# An antibody Fv against a Streptomyces anti-sigma regulatory factor

The binder covers a largely helical face of a Streptomyces anti-sigma regulatory factor (a Ser/Thr protein kinase), where a hydrophobic patch lies among acidic side chains. All structures and binding outcomes described here are computed, and none is measured.

Target: MPFGGTAGRPALRARSRPPLRRTDFALPARAESVAKARRLVRGLLAGWGADEETCDTAALVVSELFTNTVVHTGSGSVVCELREETGSTAREGTPLRLEVCGRRPGPPTCPAPRTRLPQEEHGRGLLLVEAVSEAWGIRDVRGCGWSVWARLPAAAAER

Starting Fv: VH: EVKLVESGGGLVQPGGSRKLSCAASGFTFSRKRMAWVRQAPGKGPEWVAFIWYGGSKKYYADTVTGRFTISRENAKNTLYLEMSSLRSEDTAMYYCARWPISPGNFIGLDYWGQGTSVTVSS VL: DVVMTQTPLSLPVSLGDQASISCRSSQSLVSYNGNTYLHWYLQKPGQSPKLLIYKVSNRYSGVPDRFSGSGSGTDFTLKISRVEAEDLGVYFCSQELGVEPTFGGGTKLEIK

Predicted structure:
């Protein structure tokens, strides 16, 4: 049946949509983990059928966010979450959200969040994340302190 | 092969308006971030504006904010720059360029068109 | 706002000479991922700029191995081991770490 066959009805639901994919992983909060985080993100996205530019973008972003978390928190481990999100309209592709937060290993020792966020630091802050992400931000995460997220455009690999 | 061909330049009086076009071929235009960069005679390039895949995110240099508008028509593989309130310091060669991420985690302006000249003269 | 400063402004050479061009940035160009987002372009007479070297030392596709880039932090160098006629033109460095790239003023490589 053609899509959208009658006026005044919602678009026909010809079939159920597959669930939006999501996964996470955790790694030690050390600079050495960044290369592994990149490889995990590339492997996950390749398995989801993403094109090479999407994989490259996500690998770049996870490197920046992971390292930012290692540098700016007293975390023992870093949790990375990758998930598909609904686009701004139902007809857009499936953008990706990559979110990174540190988990503290012991009693809280970090200062209260400053009014200046990572994007307010001059020089090497999260400038690349801003440059390559559709949007990015910081949110307060219970038990984690801060997380940093980025929304990335994505495209499927073509065969 | 990648091609970017700018058009729409010319002589304009101060305060005037001009719309530049850039026709793209040889790559998937709808999947590339695009930019305008200008170069005054004898000077280094100056970035003017960036635009994202679907046009939802746009950035402008402080020197052109409020006067220039970047846009794109992905169905026509065309990038635009609408310029208004033109000043003598806007005189330059205007290039469109693409801004990929790949390979080797490169971010930068990897291909520039031939340019179109805009001269703002009283 | 990252200022890129090139020296010299003009570099006269004979064909076959080695050439060396300097670029200094007002801030470090190193991102958290460890990459340094410093690029070099060549603009031949009457042409648009073409990417030559990306991320300090990586030659772009089709660039001969007589071109090499080096440096770290804020100080960078482009070298040409044996200058050929096709290498003449204006060389620009750039930083492209964020949404606002900036460029050096150029170094003109020309025949003595």
């Amino acid at each position: 049946m053609p899509f959208g066959g009658t006026a005044g009805r919602p678009a026909l639901r010809a079939r159920s949509r597959p669930p939006l994919r999501r996964t996470d992983f955790a790694l030690p909060a050390r600079a050495e983990s960044v290369a592994k985080a990149r490889r995990l993100v590339r492997g996950l996205l390749a398995g989801w059928g993403a094109d090479e530019e999407t994989c490259d973008t996500a690998a770049l972003v996870v490197s920046e966010l992971f390292t930012n978390t290692v540098v700016h928190t007293g975390s023992g481990s870093v949790v990375c979450e990758l998930r598909e999100e609904t686009g701004s309209t139902a007809r857009e592709g499936t953008p990706l959200r990559l979110e990174v937060c540190g988990r503290r290993p012991g009693p809280p020792t970090c200062p209260a969040p400053r009014t200046r966020l990572p994007q307010e630091e001059h020089g090497r802050g999260l400038l690349l994340v801003e440059a390559v992400s559709e949007a990015w931000g910081i949110r307060d995460v219970r038990g984690c302190g801060w997380s940093v997220w980025a929304r990335l455009p994505a495209a499927a690999a073509e065969r | 092969e990648v091609k970017l061909v700018e058009s729409g330049g010319g002589l304009v009086q101060p305060g005037g308006s001009r719309k530049l076009s850039c026709a793209a071929s040889g790559f998937t235009f709808s999947r590339k971030r695009m930019a305008w960069v200008r170069q005054a005679p004898g000077k280094g390039p100056e970035w003017v504006a960036f635009i994202w895949y679907g046009g939802s995110k746009k950035y402008y240099a402080d020197t052109v904010t409020g006067r220039f508008t970047i846009s794109r028509e992905n169905a026509k593989n065309t990038l635009y720059l609408e310029m208004s309130s033109l000043r003598s310091e806007d005189t330059a060669m205007y290039y469109c360029a693409r801004w990929p991420i790949s390979p080797g985690n490169f971010i930068g302006l990897d291909y520039w068109g031939q340019g179109t000249s805009v001269t703002v003269s009283s | 706002d990252v200022v890129m400063t090139q020296t010299p402004l003009s570099l006269p050479v004979s064909l076959g000479d080695q050439a060396s061009i300097s670029c200094r940035s007002s801030q470090s160009l190193v991102s958290y991922n460890g990459n340094t987002y410093l690029h070099w372009y060549l603009q031949k007479p009457g042409q648009s700029p073409k990417l030559l070297i990306y991320k300090v030392s990586n030659r772009y596709s089709g660039v001969p191995d007589r071109f090499s880039g080096s440096g770290s932090g804020t100080d960078f160098t482009l070298k040409i081991s044996r200058v050929e006629a096709e290498d003449l033109g204006v060389y620009f460095c750039s930083q492209e770490l964020g949404v606002e790239p900036t460029f050096g003023g150029g170094t003109k490589l020309e025949i003595k």

Binder residues are marked HC (heavy chain) or LC (light chain), and unmarked residues belong to the target. Numbering is sequential along each chain. Each step mutates the parent, the best design so far, and is compared with it.

Step 1. HC I101N with HC P103R ranks lower than the parent. In CDR-H3, HC Ile101 rests against Thr57 and Val132, whereas asparagine only grazes Glu53 and Val132. HC Arg103 comes near Glu53 and Asp56 without forming a salt bridge. Hydrophobic contact seems to be given up for little return.

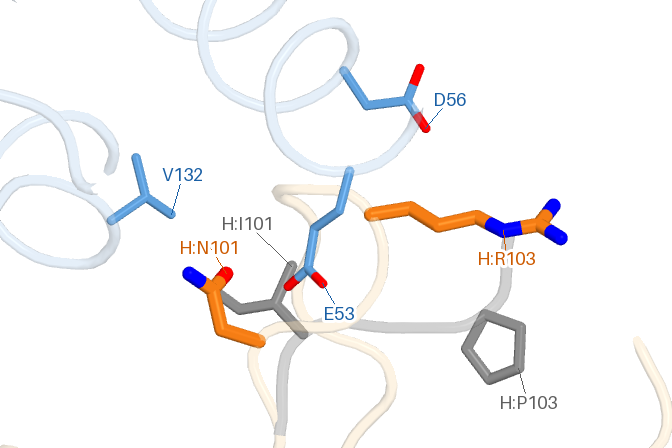
HC I101N and P103R near Glu53, Asp56 and Val132, with the old binder laid onto the new pose; in close-ups, old side chains are gray, new ones orange and target residues blue. These views use one predicted model apiece and draw its polar contacts as dashes; some don't hold up in repeat predictions, and the text doesn't count them.

Step 2. HC K57H, HC I101N, LC Q27S and LC S28W together are predicted to be very damaging. No reliable complex emerges. In the parent, HC Lys57 of CDR-H2 hydrogen-bonds to the backbone of Glu130 and Ser133, which the shorter histidine may not reach. HC Ile101 is also replaced, while neither LC position has a steady contact to lose.

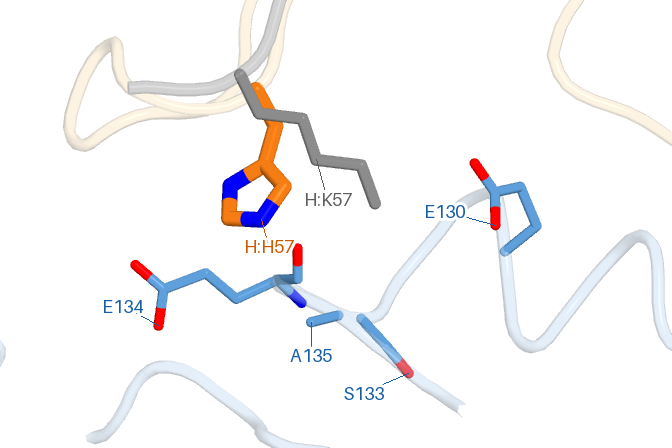
HC K57H near Glu130, Ser133 and Glu134, with the variant laid onto the parent's pose.

Step 3. With HC K57R, LC V30L, LC L97R and LC P101A, the design comes out far behind in the prediction. Its placement is uncertain. Arginine keeps the charge of HC Lys57 but changes its hydrogen-bonding geometry, and LC L97R puts a charge where CDR-L3 meets Leu127 and Leu128. Either could matter. The other mutated sites make no steady target contact in the parent.

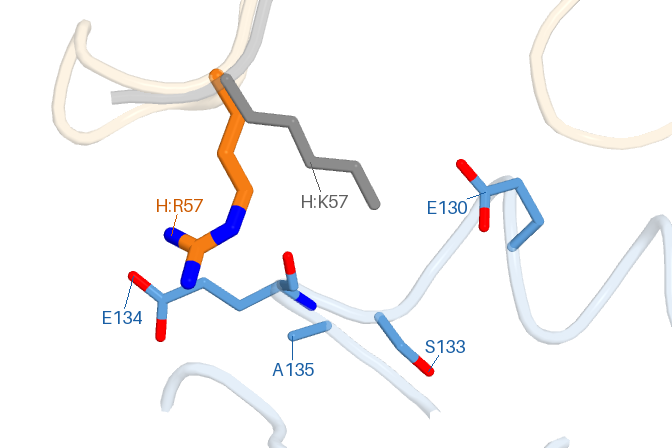
HC K57R near Glu130, Ser133 and Glu134, with the variant laid onto the parent's pose.

Step 4. The combination of HC W52F, LC S31G, LC L97I and LC G98S ranks much lower. The variant has no dependable pose. In the parent, HC Trp52 covers Ala131 through Glu134 and Pro153, LC Ser31 hydrogen-bonds to Glu64, LC Leu97 lies against Leu127 and Leu128, and LC Gly98 skims Leu127 and Ala131. With all these disturbed, no single cause stands out.

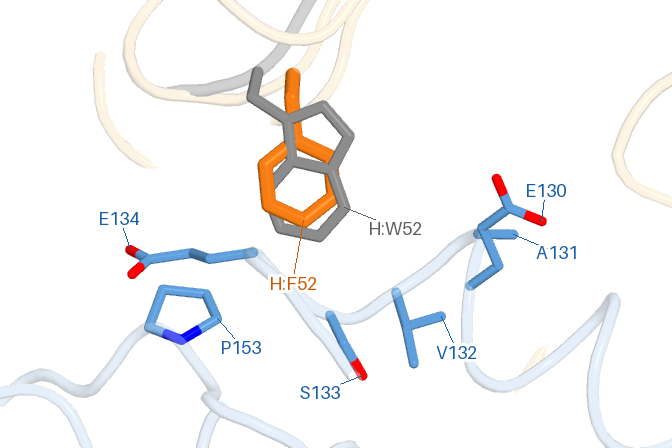
HC W52F beside Ala131, Val132, Glu134 and Pro153.

Step 5. HC K32R, HC K57R, LC V30D and LC Y37D are predicted to be severely damaging as a set. The binder cannot be placed with confidence. HC Lys57 is replaced again, and LC Tyr37, which leans on Leu128, becomes an acid poorly suited to a hydrophobic neighbor. HC Lys32 only brushes Glu53 in the parent, and LC Val30 has no steady contact.

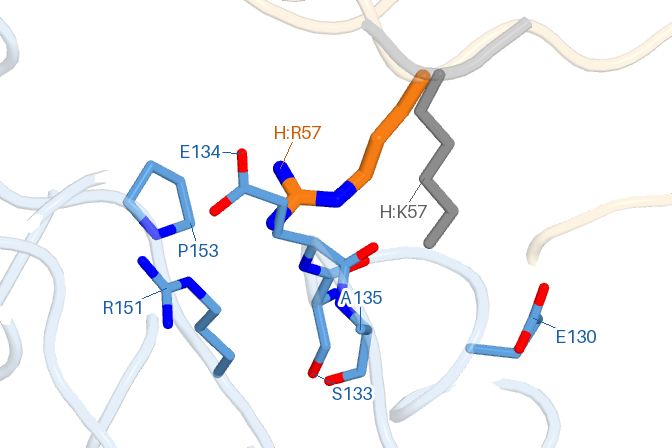
HC K57R near Glu130, Ser133 and Glu134, with the variant laid onto the parent's pose.

Step 6. A variant carrying HC W52N, HC P103Q, LC Y32S and LC N33A ranks higher and becomes the parent. The pose shifts. HC Asn52 keeps little of the tryptophan's coverage. In CDR-L1, LC Ser32 gives up the tyrosine's contacts with Thr67, Asn68, His72, Gly125 and Leu126 but bonds to Glu64, and LC Ala33 retains a backbone bond to that glutamate. Where proline merely brushed Asp56, the backbone of HC Gln103 hydrogen-bonds to Arg38 and Asp56. HC Arg33 gains a bond to the Val132 backbone and HC Ile101 reaches Leu60, while HC Tyr59 loses its hold on the Glu130 side chain. Smaller residues may let the Fv settle differently, though no mutation can be credited alone.

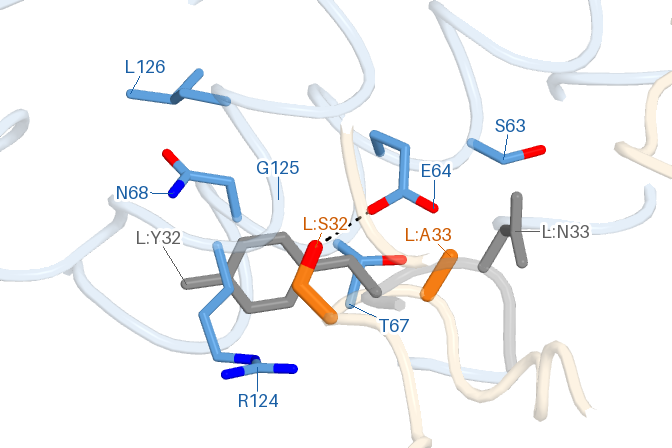
LC Y32S and N33A near Ser63, Glu64, Thr67 and Gly125.

Step 7. HC R31Y paired with LC S32G falls far behind in the prediction. HC Arg31 of CDR-H1 forms a salt bridge with Asp51 and a hydrogen bond with Thr54, and tyrosine keeps only its contact with Ala155. Glycine loses LC Ser32's bond to Glu64. Bonds from HC Arg33 to Val132 and HC Gly104 to Arg38 also disappear. The loss of polar anchors on both chains probably explains the drop.

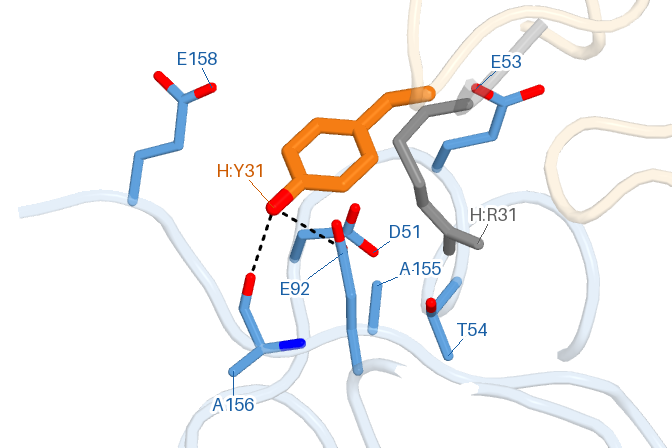
HC R31Y near Asp51, Glu53, Thr54 and Ala155.

Step 8. HC R31F, F50R, I101V and F106D together rank far below the parent. No trustworthy pose is found. Phenylalanine cannot replace the salt bridge to Asp51, and aspartate is an unlikely substitute for HC Phe106 against Leu60, Leu128 and Val132. The set also shortens HC Ile101 and introduces a charge at HC Phe50, which lightly touches Ala131.

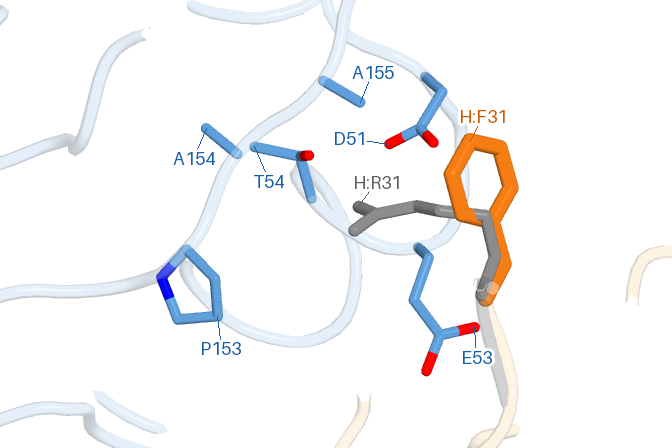
HC R31F near Asp51, Thr54 and Ala155, with the variant laid onto the parent's pose.

Step 9. HC Y59N alone is predicted to be tolerated, ranking about level, and the parent stays. The tyrosine's hydrogen bond to the Glu130 backbone goes, and asparagine finds no steady partner. HC Arg33 loses Val132, and HC Lys57 its bond to Ser133. These contacts appear dispensable in this parent.

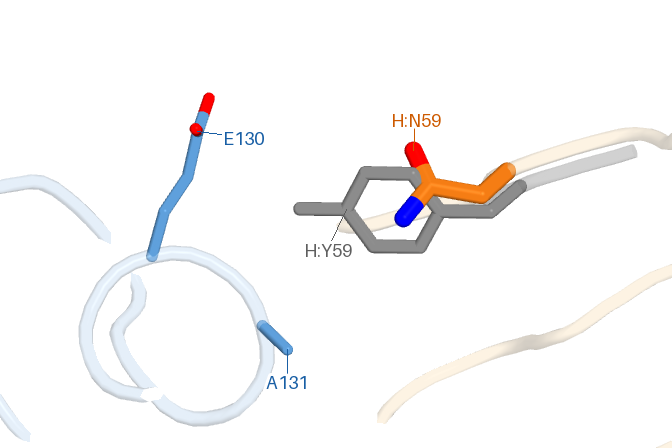
HC Y59N near Glu130 and Ala131.

Step 10. HC Y53Q with HC G54S comes out ahead in the prediction and is carried forward. Glutamine lies against Pro153 as tyrosine did. Serine adds a hydrogen bond to Glu134 where glycine had no steady contact, although HC Arg33 lets go of Val132. A small hydroxyl donor suits this carboxylate and may account for the gain, but the mutations are not tested separately.

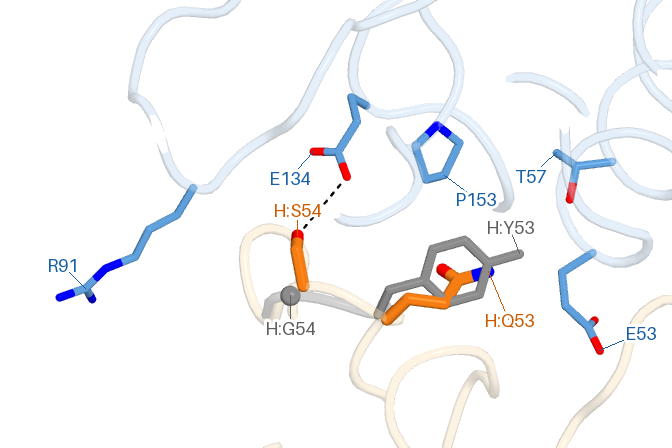
HC Y53Q and G54S near Glu134 and Pro153.

Step 11. HC S56Y, HC Y59N, HC Q103Y and LC S32N leave the ranking about unchanged and are not kept. HC Tyr56 loses the serine's bond to Glu134, and HC Asn59 drops a faint contact with Glu130. HC Tyr103 bonds through its backbone to Arg38 as well as Asp56, while LC Asn32 holds Glu64 through its backbone and touches Gly125. HC Ile101 trades Leu60 for a bond to Glu53, and HC Arg31 loses Glu53 and Thr54. Gains and losses seem to cancel.

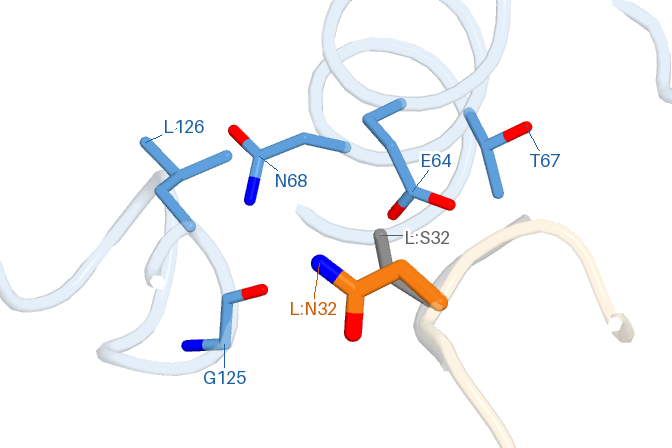
LC S32N near Glu64, Thr67 and Gly125.

Step 12. The prediction puts HC F106N, LC Q27S, LC S31T and LC V99P about level with the parent, which is retained. HC Asn106 keeps Leu128 but loses Leu60 and Val132. LC Thr31 gains a hydrogen bond to Glu64 as LC Ser32 loses one. LC Ser27 still bonds to Arg124, and LC Pro99 still meets Ala131. A new salt bridge between HC Lys57 and Glu130 may help offset the lost packing.

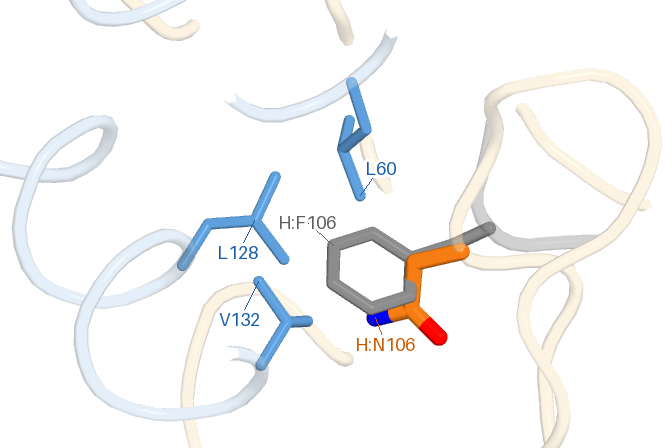
HC F106N near Leu60, Leu128 and Val132.

Step 13. Combining HC N52D, HC F106Y, LC S28P and LC S31R is predicted to be highly damaging. HC Asn52 hydrogen-bonds to Glu134 in the parent; aspartate does not, and the bonds from HC Ser54 and HC Ser56 vanish too. Repulsion between the carboxylates is a plausible cause. HC Tyr106 keeps the phenylalanine's contacts, LC Pro28 makes none, and a new salt bridge from LC Arg31 to Glu64 does not rescue the set.

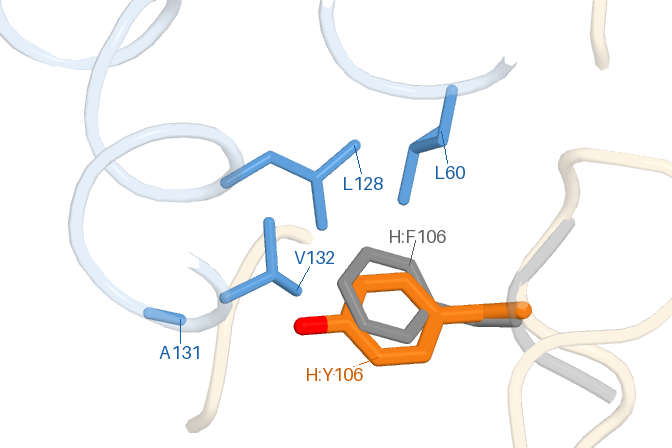
HC F106Y beside Leu60, Leu128, Ala131 and Val132.

Step 14. HC I107V and LC L29V are predicted to be tolerated, with no clear change in rank, so the parent stands. Neither original residue has a steady target contact in this pose, and the only addition is a glancing one between LC Val29 and Arg124.

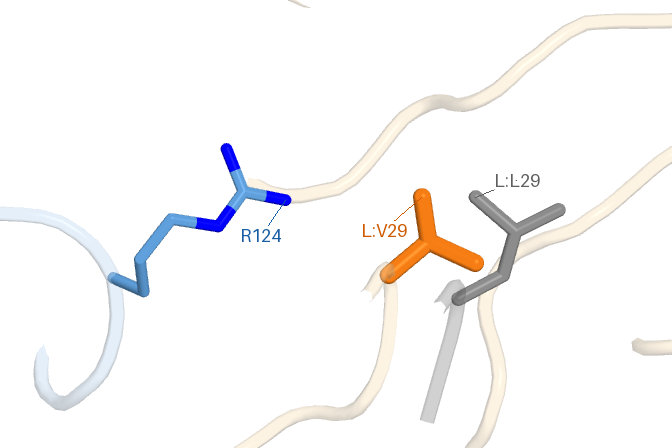
LC L29V near Arg124.

Step 15. With HC S56K and HC I101R, the design ranks much lower. The modelled complex is unreliable. HC Ser56 bonds to Glu134 in the parent, and HC Ile101 fits among Asp56, Thr57, Leu60 and Val132. Despite the nearby acids, a long, charged arginine may fit badly in this partly hydrophobic site, though the lysine could also contribute.

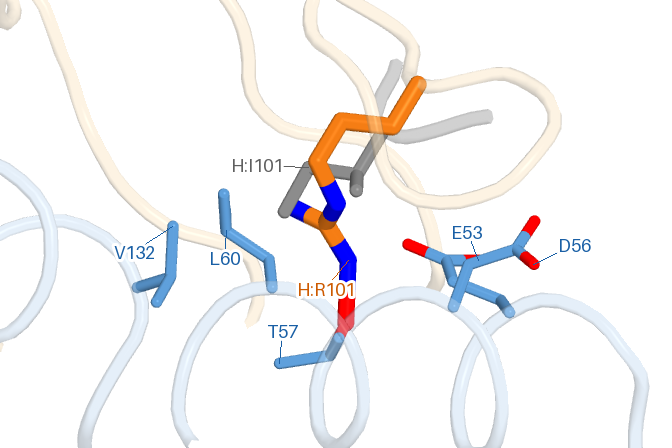
HC I101R near Asp56, Thr57, Leu60 and Val132.

Step 16. HC N52K, HC I101V, HC G104D and LC L97D come out behind in the prediction. HC Lys52 trades the bond to Glu134 for bonds to the Glu130 and Ser133 backbone, while HC Lys57 loses its bond to Glu130. HC Val101 no longer reaches Thr57, and LC Asp97 touches Leu127 in place of Arg124. Where glycine made only light contact, HC Asp104 forms a salt bridge with Arg42 but sits close to the like-charged Asp56. That repulsion and the reduced packing may outweigh the new bonds.

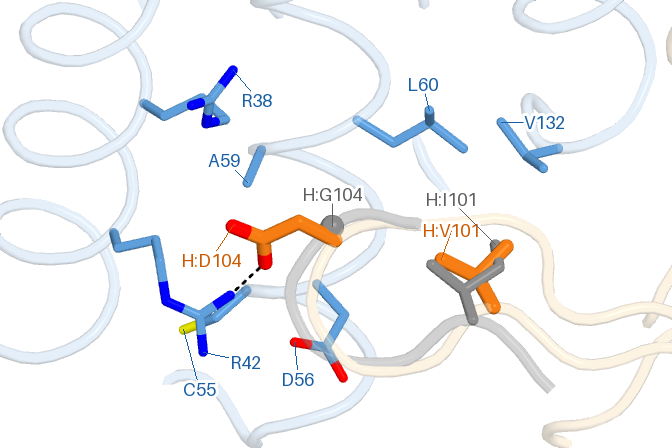
HC G104D and I101V near Arg42, Asp56, Leu60 and Val132.

Step 17. HC P100T on its own is predicted to be advantageous and is kept. Neither residue has a steady target contact, so the effect is presumably indirect, with CDR-H3 relaxing once the proline is gone. Neighboring HC Trp99 now rests on Leu128, and HC Arg33 regains Val132, including the backbone bond. HC Ser54 loses Glu134, HC Phe106 loses Val132, and LC Ala33 loses Ser63.

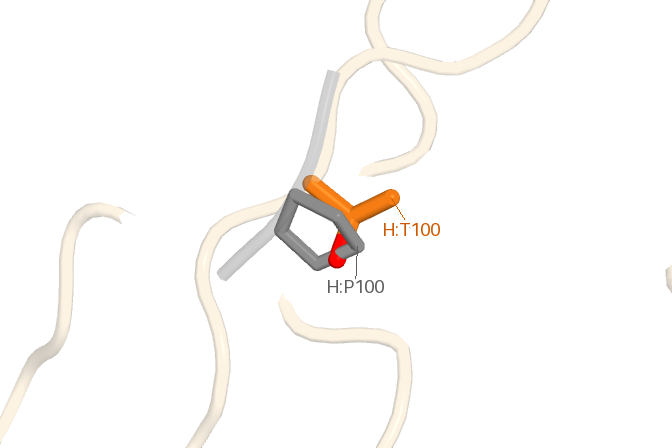
HC P100T, with no target residue close enough to be drawn.

The best design is that of step 17, which ranks far higher than the start and has a confidently predicted interface. It carries HC W52N, Y53Q, G54S, P100T and P103Q, with LC Y32S and N33A.

Final Fv: VH: EVKLVESGGGLVQPGGSRKLSCAASGFTFSRKRMAWVRQAPGKGPEWVAFINQSGSKKYYADTVTGRFTISRENAKNTLYLEMSSLRSEDTAMYYCARWTISQGNFIGLDYWGQGTSVTVSS VL: DVVMTQTPLSLPVSLGDQASISCRSSQSLVSSAGNTYLHWYLQKPGQSPKLLIYKVSNRYSGVPDRFSGSGSGTDFTLKISRVEAEDLGVYFCSQELGVEPTFGGGTKLEIK

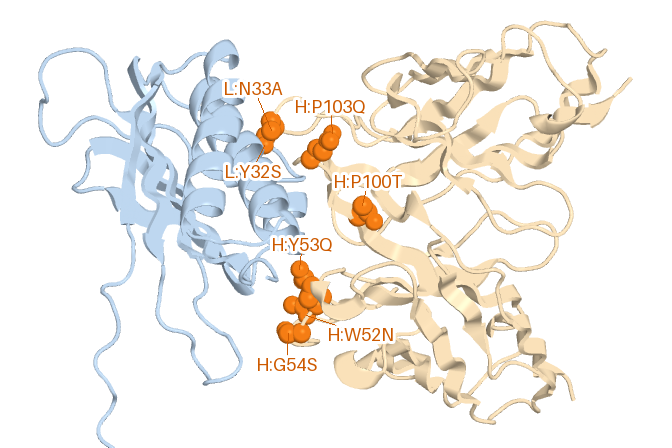
The whole final complex, with the target pale blue, the binder pale orange and side chains that differ from the start as orange spheres.

The predictions favor hydrophobic side chains over Leu60, Leu127, Leu128, Ala131 and Val132, supplied by HC Trp99, Ile101 and Phe106 and by LC Tyr37, Leu97 and Val99. Around that patch they favor positive charge, with HC Arg31 at Asp51, HC Lys32 and Arg33 at Glu53, and HC Lys57 at Glu130. Neutral donors suit the other glutamates: HC Ser56 at Glu134, and LC Asn35 and Tyr37 at Glu64. The backbone of HC Gln103 and Gly104 engages Arg38 and Asp56, and threonine is preferred to proline at HC 100.

The predictions argue against acids beside Glu134 or Asp56, and every variant replacing HC Arg31, Lys57 or Ile101 ranks lower. These warnings all come from combined mutations, so their individual costs are uncertain. HC Tyr59, HC Ile107 and LC Leu29 appear more forgiving.